The target is a peptidoglycan-N-acetylglucosamine deacetylase from Thermomonosporaceae.

Target sequence: MTAGTGAPRHIDCAKQKCVALTFDDGPGPKTGTLLRMLAERGVRATFFVVGRNAAAQPAVIRREIADGHVVGNHSWSHADLGRASAATVRSELLRTQRAVRRAAGVTPVLMRPPYGSTDRTVAAVTRELGLAQILWAVDPLDWKDRNSGIVTRRVVRGTKPGYIVLMHDIHPTTVAAVPAIIRALKAKGYVFATVPELLGTHLKPGHRYTMRKH

Starting nanobody, numbered sequentially along the chain: DVQLVESGGGLVQPGGSLRLSCAASGFTFSDYSMGWFRQAPGKEREFIGAIFSDDDTEFYAVSEWGRFTISRDNSKNTLYLQMNSLRPEDTAVYYCAARTRGSVKEASTYDYWGQGTLVTVSS

The predicted pose of the binder on its target:
Amino acid sequence: MTAGTGAPRHIDCAKQKCVALTFDDGPGPKTGTLLRMLAERGVRATFFVVGRNAAAQPAVIRREIADGHVVGNHSWSHADLGRASAATVRSELLRTQRAVRRAAGVTPVLMRPPYGSTDRTVAAVTRELGLAQILWAVDPLDWKDRNSGIVTRRVVRGTKPGYIVLMHDIHPTTVAAVPAIIRALKAKGYVFATVPELLGTHLKPGHRYTMRKH
Amino acid sequence: DVQLVESGGGLVQPGGSLRLSCAASGFTFSDYSMGWFRQAPGKEREFIGAIFSDDDTEFYAVSEWGRFTISRDNSKNTLYLQMNSLRPEDTAVYYCAARTRGSVKEASTYDYWGQGTLVTVSS
């Protein structure tokens, strides 16, 4: 794996109050700023990248990996996979797998379906490709309201131990909210985990996860 | 003939709880992902939550996470919605629905619908 801020660590989410911050749709113009904010605060997150964006910004993908973040698959074109044929689902996911591997030498083991749109076909293809499906338990609707104060309040109020938070790093207001989110959740005693740290090491391909269960 | 029949609605005080049931017949219940929706007077139909047929994962709208619990009993062909800490804004007609394809959040992906059960939260 990687050295530096990406060095291996141990987080025990059975004993600690863990939360996973996740960011969809990147890399975007503010992703580099977000990575700096996270590094300054010692926080690791999980990024579900759109394949064409990953292909356009491979250096950002390398930074995400080097800093100890997890990179997951968010389809090539942000397609509605739950309405697509198996062939389209496979193509969308494989193109993205190849883009991330080309950029950073890593093959994602997580995916998040755009729009949360998933069905038995998506489950079958993700099982075939070795991908677990990651949904969420907190959605601040950051893409809709585009207000850093509202986003912060919704994340802080909605977070419970073991929760996965959905955000989108392509929105400047989302990125602007992150320092306050981290400060408030740290004050409540939360530790920030990547999704694999939160859920454990044996995620079943094709299966859907919304939060850490006990 | 396919039928989904909701029951368990009624009048409840703020802070109270209700458990809704949805009895299904006329299709292979275990093959369908199931969802709950509601529609308040003068508002658009709103997604509450769903349970996936293939892995029983529960997924909820943001506002309902932690207050509402969806479960299913495939041996009884019944879907349930446990609602806790009810508020006046939860007043609505509650519908169950069944789907095999698409986004669980989108009403248009649901093939079969119940007729609804009224929940009124008022002091």

All structures and binding effects here are computed, and it would take experiments to confirm them.

The first variant, D31Y, is predicted to be very harmful. In the starting nanobody, D31 sits in CDR1 and only grazes the target's R120, yet with tyrosine there the complex cannot be modelled reliably. So faint a contact does not explain the loss, though the ring may be too bulky.

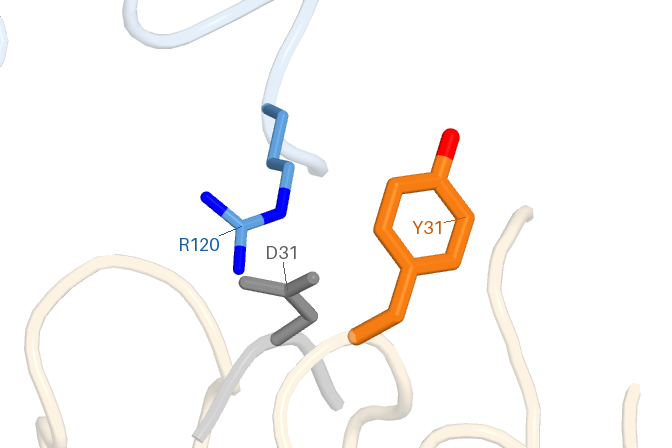
D31Y beside the target's R120, with the old side chain in gray, the new one in orange and target residues in blue. Each close-up shows one of several predicted models, with close polar atoms joined by dashes; the text goes by what most predictions agree on, which may be fewer bonds.

S108T, in CDR3, leaves predicted affinity about where it was. Serine hydrogen-bonds to the target's R83, while threonine hardly reaches it, so that bond appears dispensable. The starting design remains the incumbent.

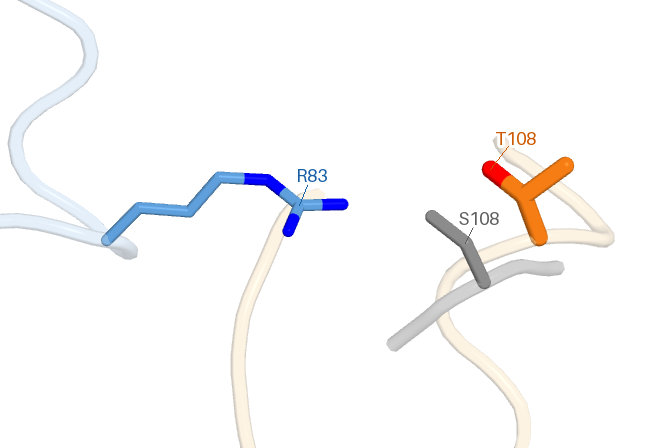
S108T and the target's R83.

S103Y, also in CDR3, is expected to hurt. The serine rests against the target's S117 and hydrogen-bonds to it through its own backbone. Tyrosine spreads across the target's Y115, G116 and S117, bonding to the Y115 backbone instead. Covering more of this loop apparently does not amount to fitting it better.

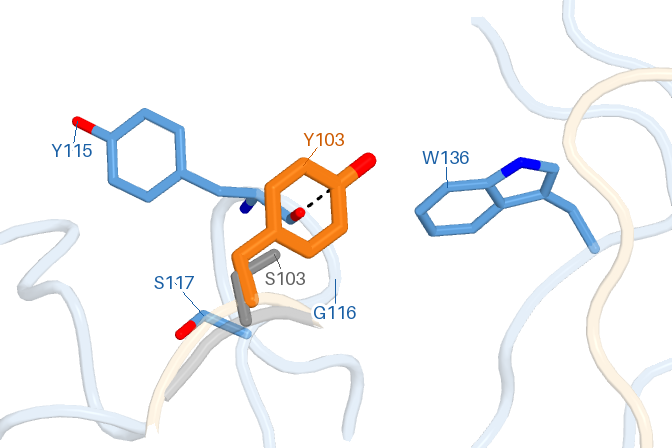
S103Y with the target's Y115, G116, S117 and W136.

Predicted affinity rises with K105F. This CDR3 lysine hydrogen-bonds to the backbone of the target's Y115, whereas phenylalanine lies against both Y115 and W136. An aromatic ring plausibly suits these aromatic neighbors better than a flexible, charged chain. Elsewhere, the binder's R101 gains a hydrogen bond to the backbone of the target's R83. The K105F variant becomes the incumbent.

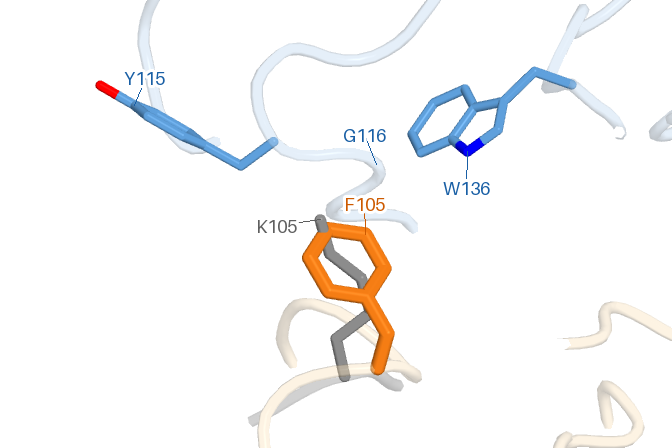
K105F with the target's Y115, G116 and W136.

With T57D, in CDR2, predicted affinity falls steeply. Threonine leans on the target's R208 and hydrogen-bonds to its backbone, but the aspartate variant has no dependable binding mode. An acid beside an arginine may look attractive, yet the threonine's close fit probably matters more than added charge.

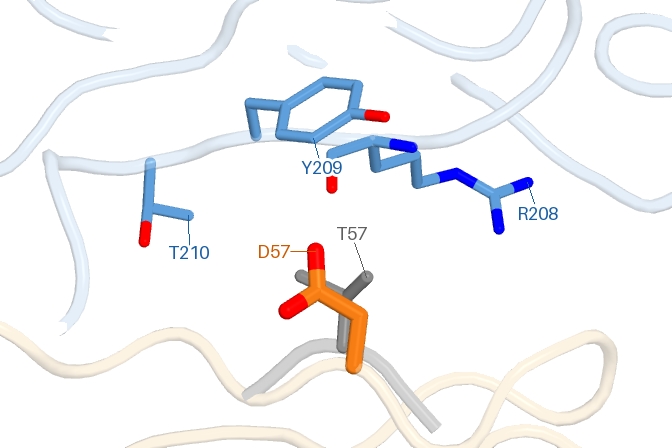
T57D, overlaid on the earlier design's pose, with the target's R208, Y209 and T210.

Another CDR2 mutation, S53D, is predicted to be harmless but no help. Serine's hydrogen bond to the target's R120 gives way to packing and a salt bridge with the same residue. The cost of stripping water from the carboxylate may cancel the new attraction, and the incumbent keeps its serine.

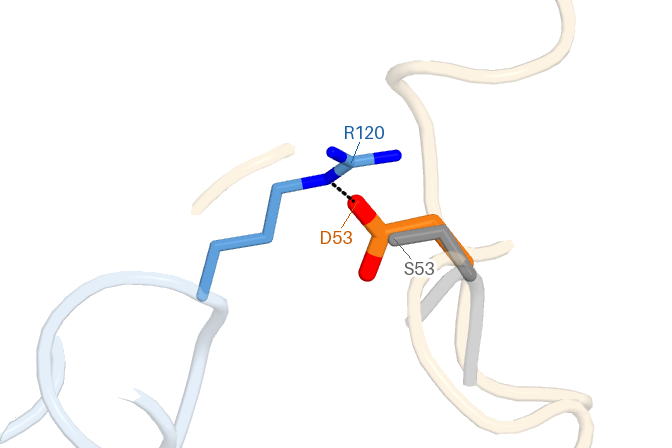
S53D next to the target's R120.

Tried again with K105F in place, S103Y is expected to hurt badly. In this incumbent, S103 touches the target's S117 and hydrogen-bonds to the Y115 backbone. With tyrosine, no convincing complex emerges. Losses in both backgrounds suggest that this spot suits a small side chain.

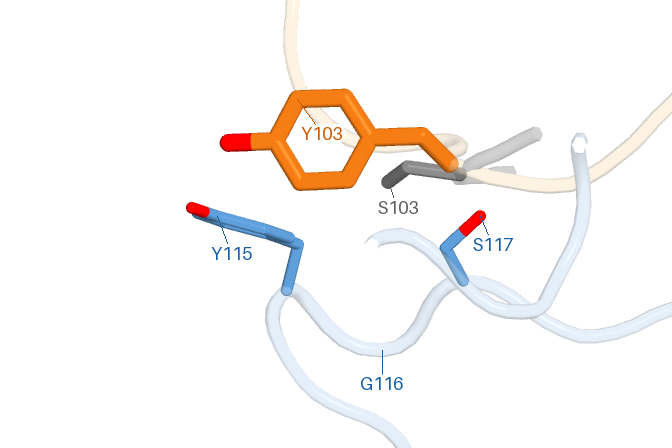
S103Y with the target's Y115, G116 and S117.

D54S brings a large drop in predicted affinity. The CDR2 aspartate forms a salt bridge with the target's R208, which neutral serine cannot reproduce, and the variant's placement on the target becomes uncertain. The negative charge here is likely an important anchor.

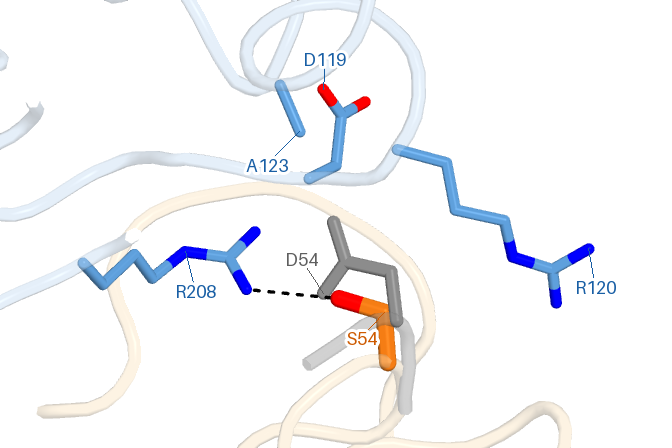
D54S among the target's D119, R120, A123 and R208.

F52D is predicted to be severely harmful. The CDR2 phenylalanine nestles against the target's T118, L135 and R208, while aspartate yields no trustworthy bound structure. A short, charged side chain is presumably a poor substitute for a broad nonpolar surface, even with an arginine nearby.

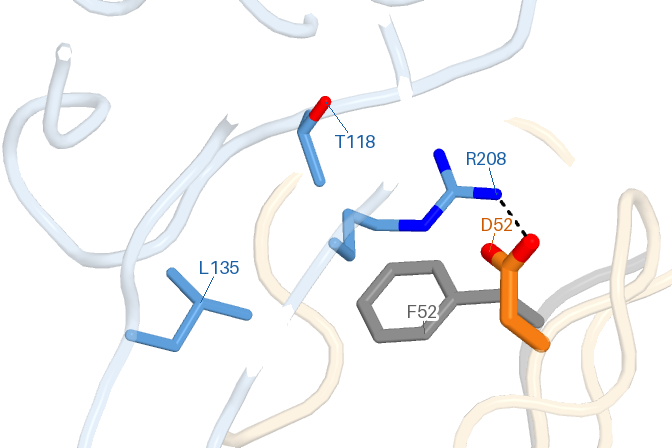
F52D with the target's T118, L135 and R208.

V104M, in CDR3, is expected to help. Valine only brushes the target's G116, and methionine makes similarly light contact with G116 and L135. Meanwhile, the binder's E106 gains a salt bridge to the target's R83, the binder's R101 loses its hydrogen bond and packing there, and the binder's F52 slips off the target's L135. These mixed changes offer no clear explanation for the gain. V104M joins K105F in the incumbent.

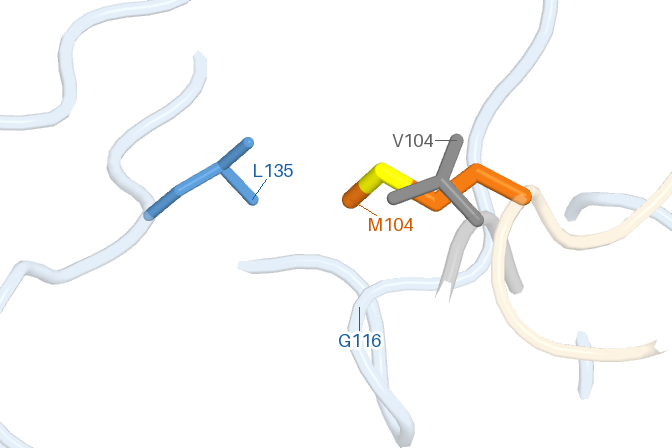
V104M near the target's G116 and L135.

Predicted affinity plunges with F52H. In the incumbent, phenylalanine still presses against the target's T118 and R208, but the histidine variant cannot be placed with any certainty. Histidine keeps a ring while being smaller and more polar. Together with F52D, this points to a need for hydrophobic bulk.

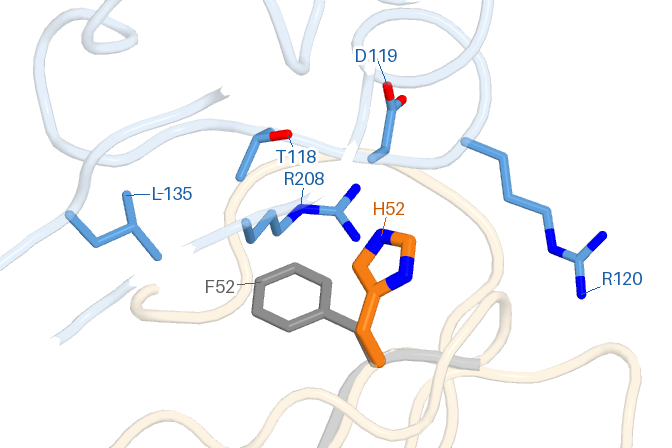
F52H, overlaid on the earlier design's pose, with the target's T118, D119, R120, L135 and R208.

F59Y adds just a hydroxyl to CDR2 and is predicted to be harmful. Phenylalanine sits against the target's L135 and W136. Tyrosine keeps W136, hydrogen-bonds to it and reaches the target's T210, but gives up L135. The binder's R101 also gains a bond to the backbone of the target's G82. The nonpolar contact with L135 may be worth more than these additions.

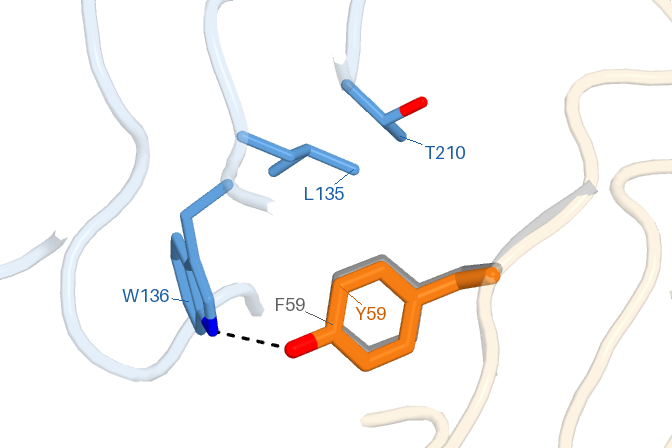
F59Y with the target's L135, W136 and T210.

The CDR3 mutation T109N is predicted to be helpful. Threonine scarcely meets the target's R83, whereas asparagine, whose polar group reaches farther, hydrogen-bonds to it. Other binder residues adjust: F52 regains the target's L135, R101 settles back against R83, and the S103 backbone bonds to the target's S117. In exchange, the binder's F105 loses packing with the target's G116, and its E106 loses the R83 salt bridge. The benefit may come from this whole rearrangement. T109N is carried forward.

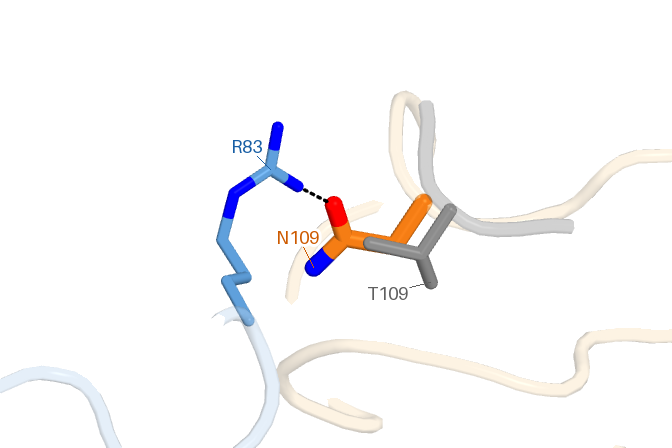
T109N beside the target's R83.

E106S makes little difference to predicted affinity, and the incumbent stands. Neither glutamate nor serine holds a lasting target contact from this CDR3 position. The bond between the binder's N109 and the target's R83 disappears at no evident cost, which suggests that it is not the sole reason for the T109N gain.

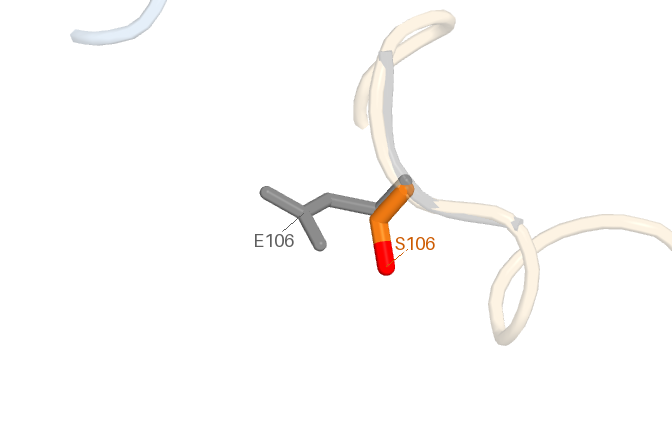
E106S, with no target residue close enough to be drawn.

Back in CDR1, D31T is expected to be neutral and is not kept. Threonine, like aspartate, just skims the target's R120. The charge therefore seems unnecessary, making size the likelier problem with D31Y.

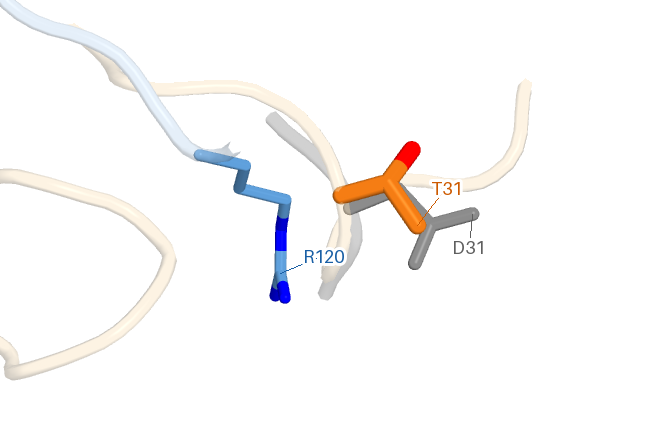
D31T near the target's R120.

Predicted affinity falls with D55Y. This CDR2 aspartate holds the target's R208 through a salt bridge and a hydrogen bond to its backbone. Tyrosine instead lies against the target's G206 and H207, and the binder's T57 loses its own bond to the R208 backbone. The new packing seems a poor trade for that polar network.

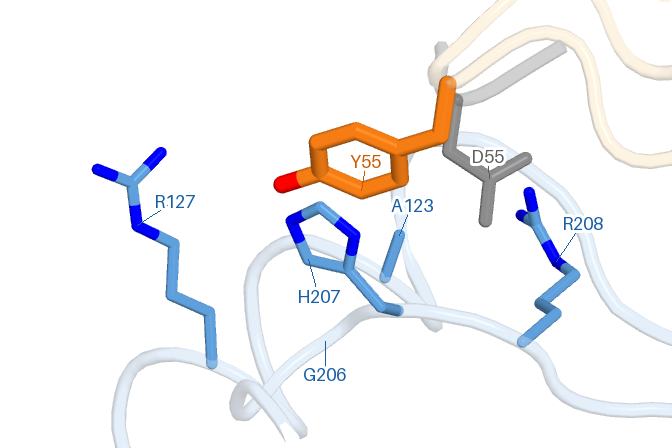
D55Y with the target's A123, R127, G206, H207 and R208.

The best design overall is K105F/V104M/T109N. It is predicted to bind far better than the starting nanobody, and its interface is modelled with confidence.

Final sequence: DVQLVESGGGLVQPGGSLRLSCAASGFTFSDYSMGWFRQAPGKEREFIGAIFSDDDTEFYAVSEWGRFTISRDNSKNTLYLQMNSLRPEDTAVYYCAARTRGSMFEASNYDYWGQGTLVTVSS

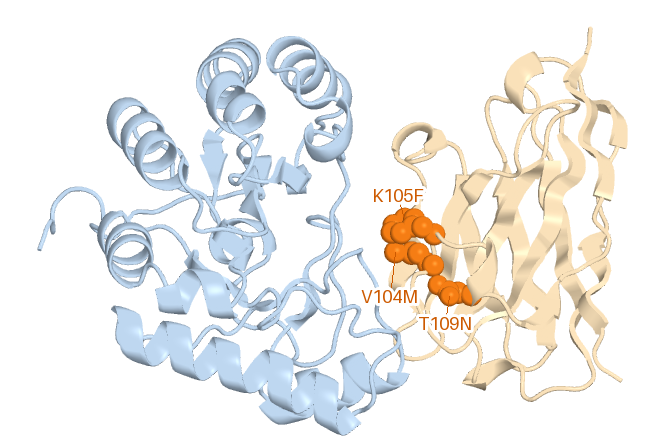
The final complex, with the target in pale blue, the binder in pale orange and the side chains that differ from the start as orange spheres.

The predictions favor a binder that preserves CDR2's hold on the target's R208, with aspartates at 54 and 55 and threonine at 57. They also favor phenylalanine at 52, against the target's T118, L135 and R208, and at 59, against its L135 and W136. The binder's framework residues V62 and W65 and its CDR3 residues R99, R101 and G102 make contacts in the final model too, but no variant tests them.

In CDR3, the preferred combination is a small serine at 103 beside the target's S117, methionine at 104, an aromatic ring at 105 against the target's W136, and asparagine at 109 near its R83. Modest polar swaps appear tolerated at binder positions 31, 53, 106 and 108. The predictions argue against tyrosine at 31, 55, 59 or 103, polar replacements at 52, removing the charge at 54, and adding an acid at 57 simply because a target arginine is close.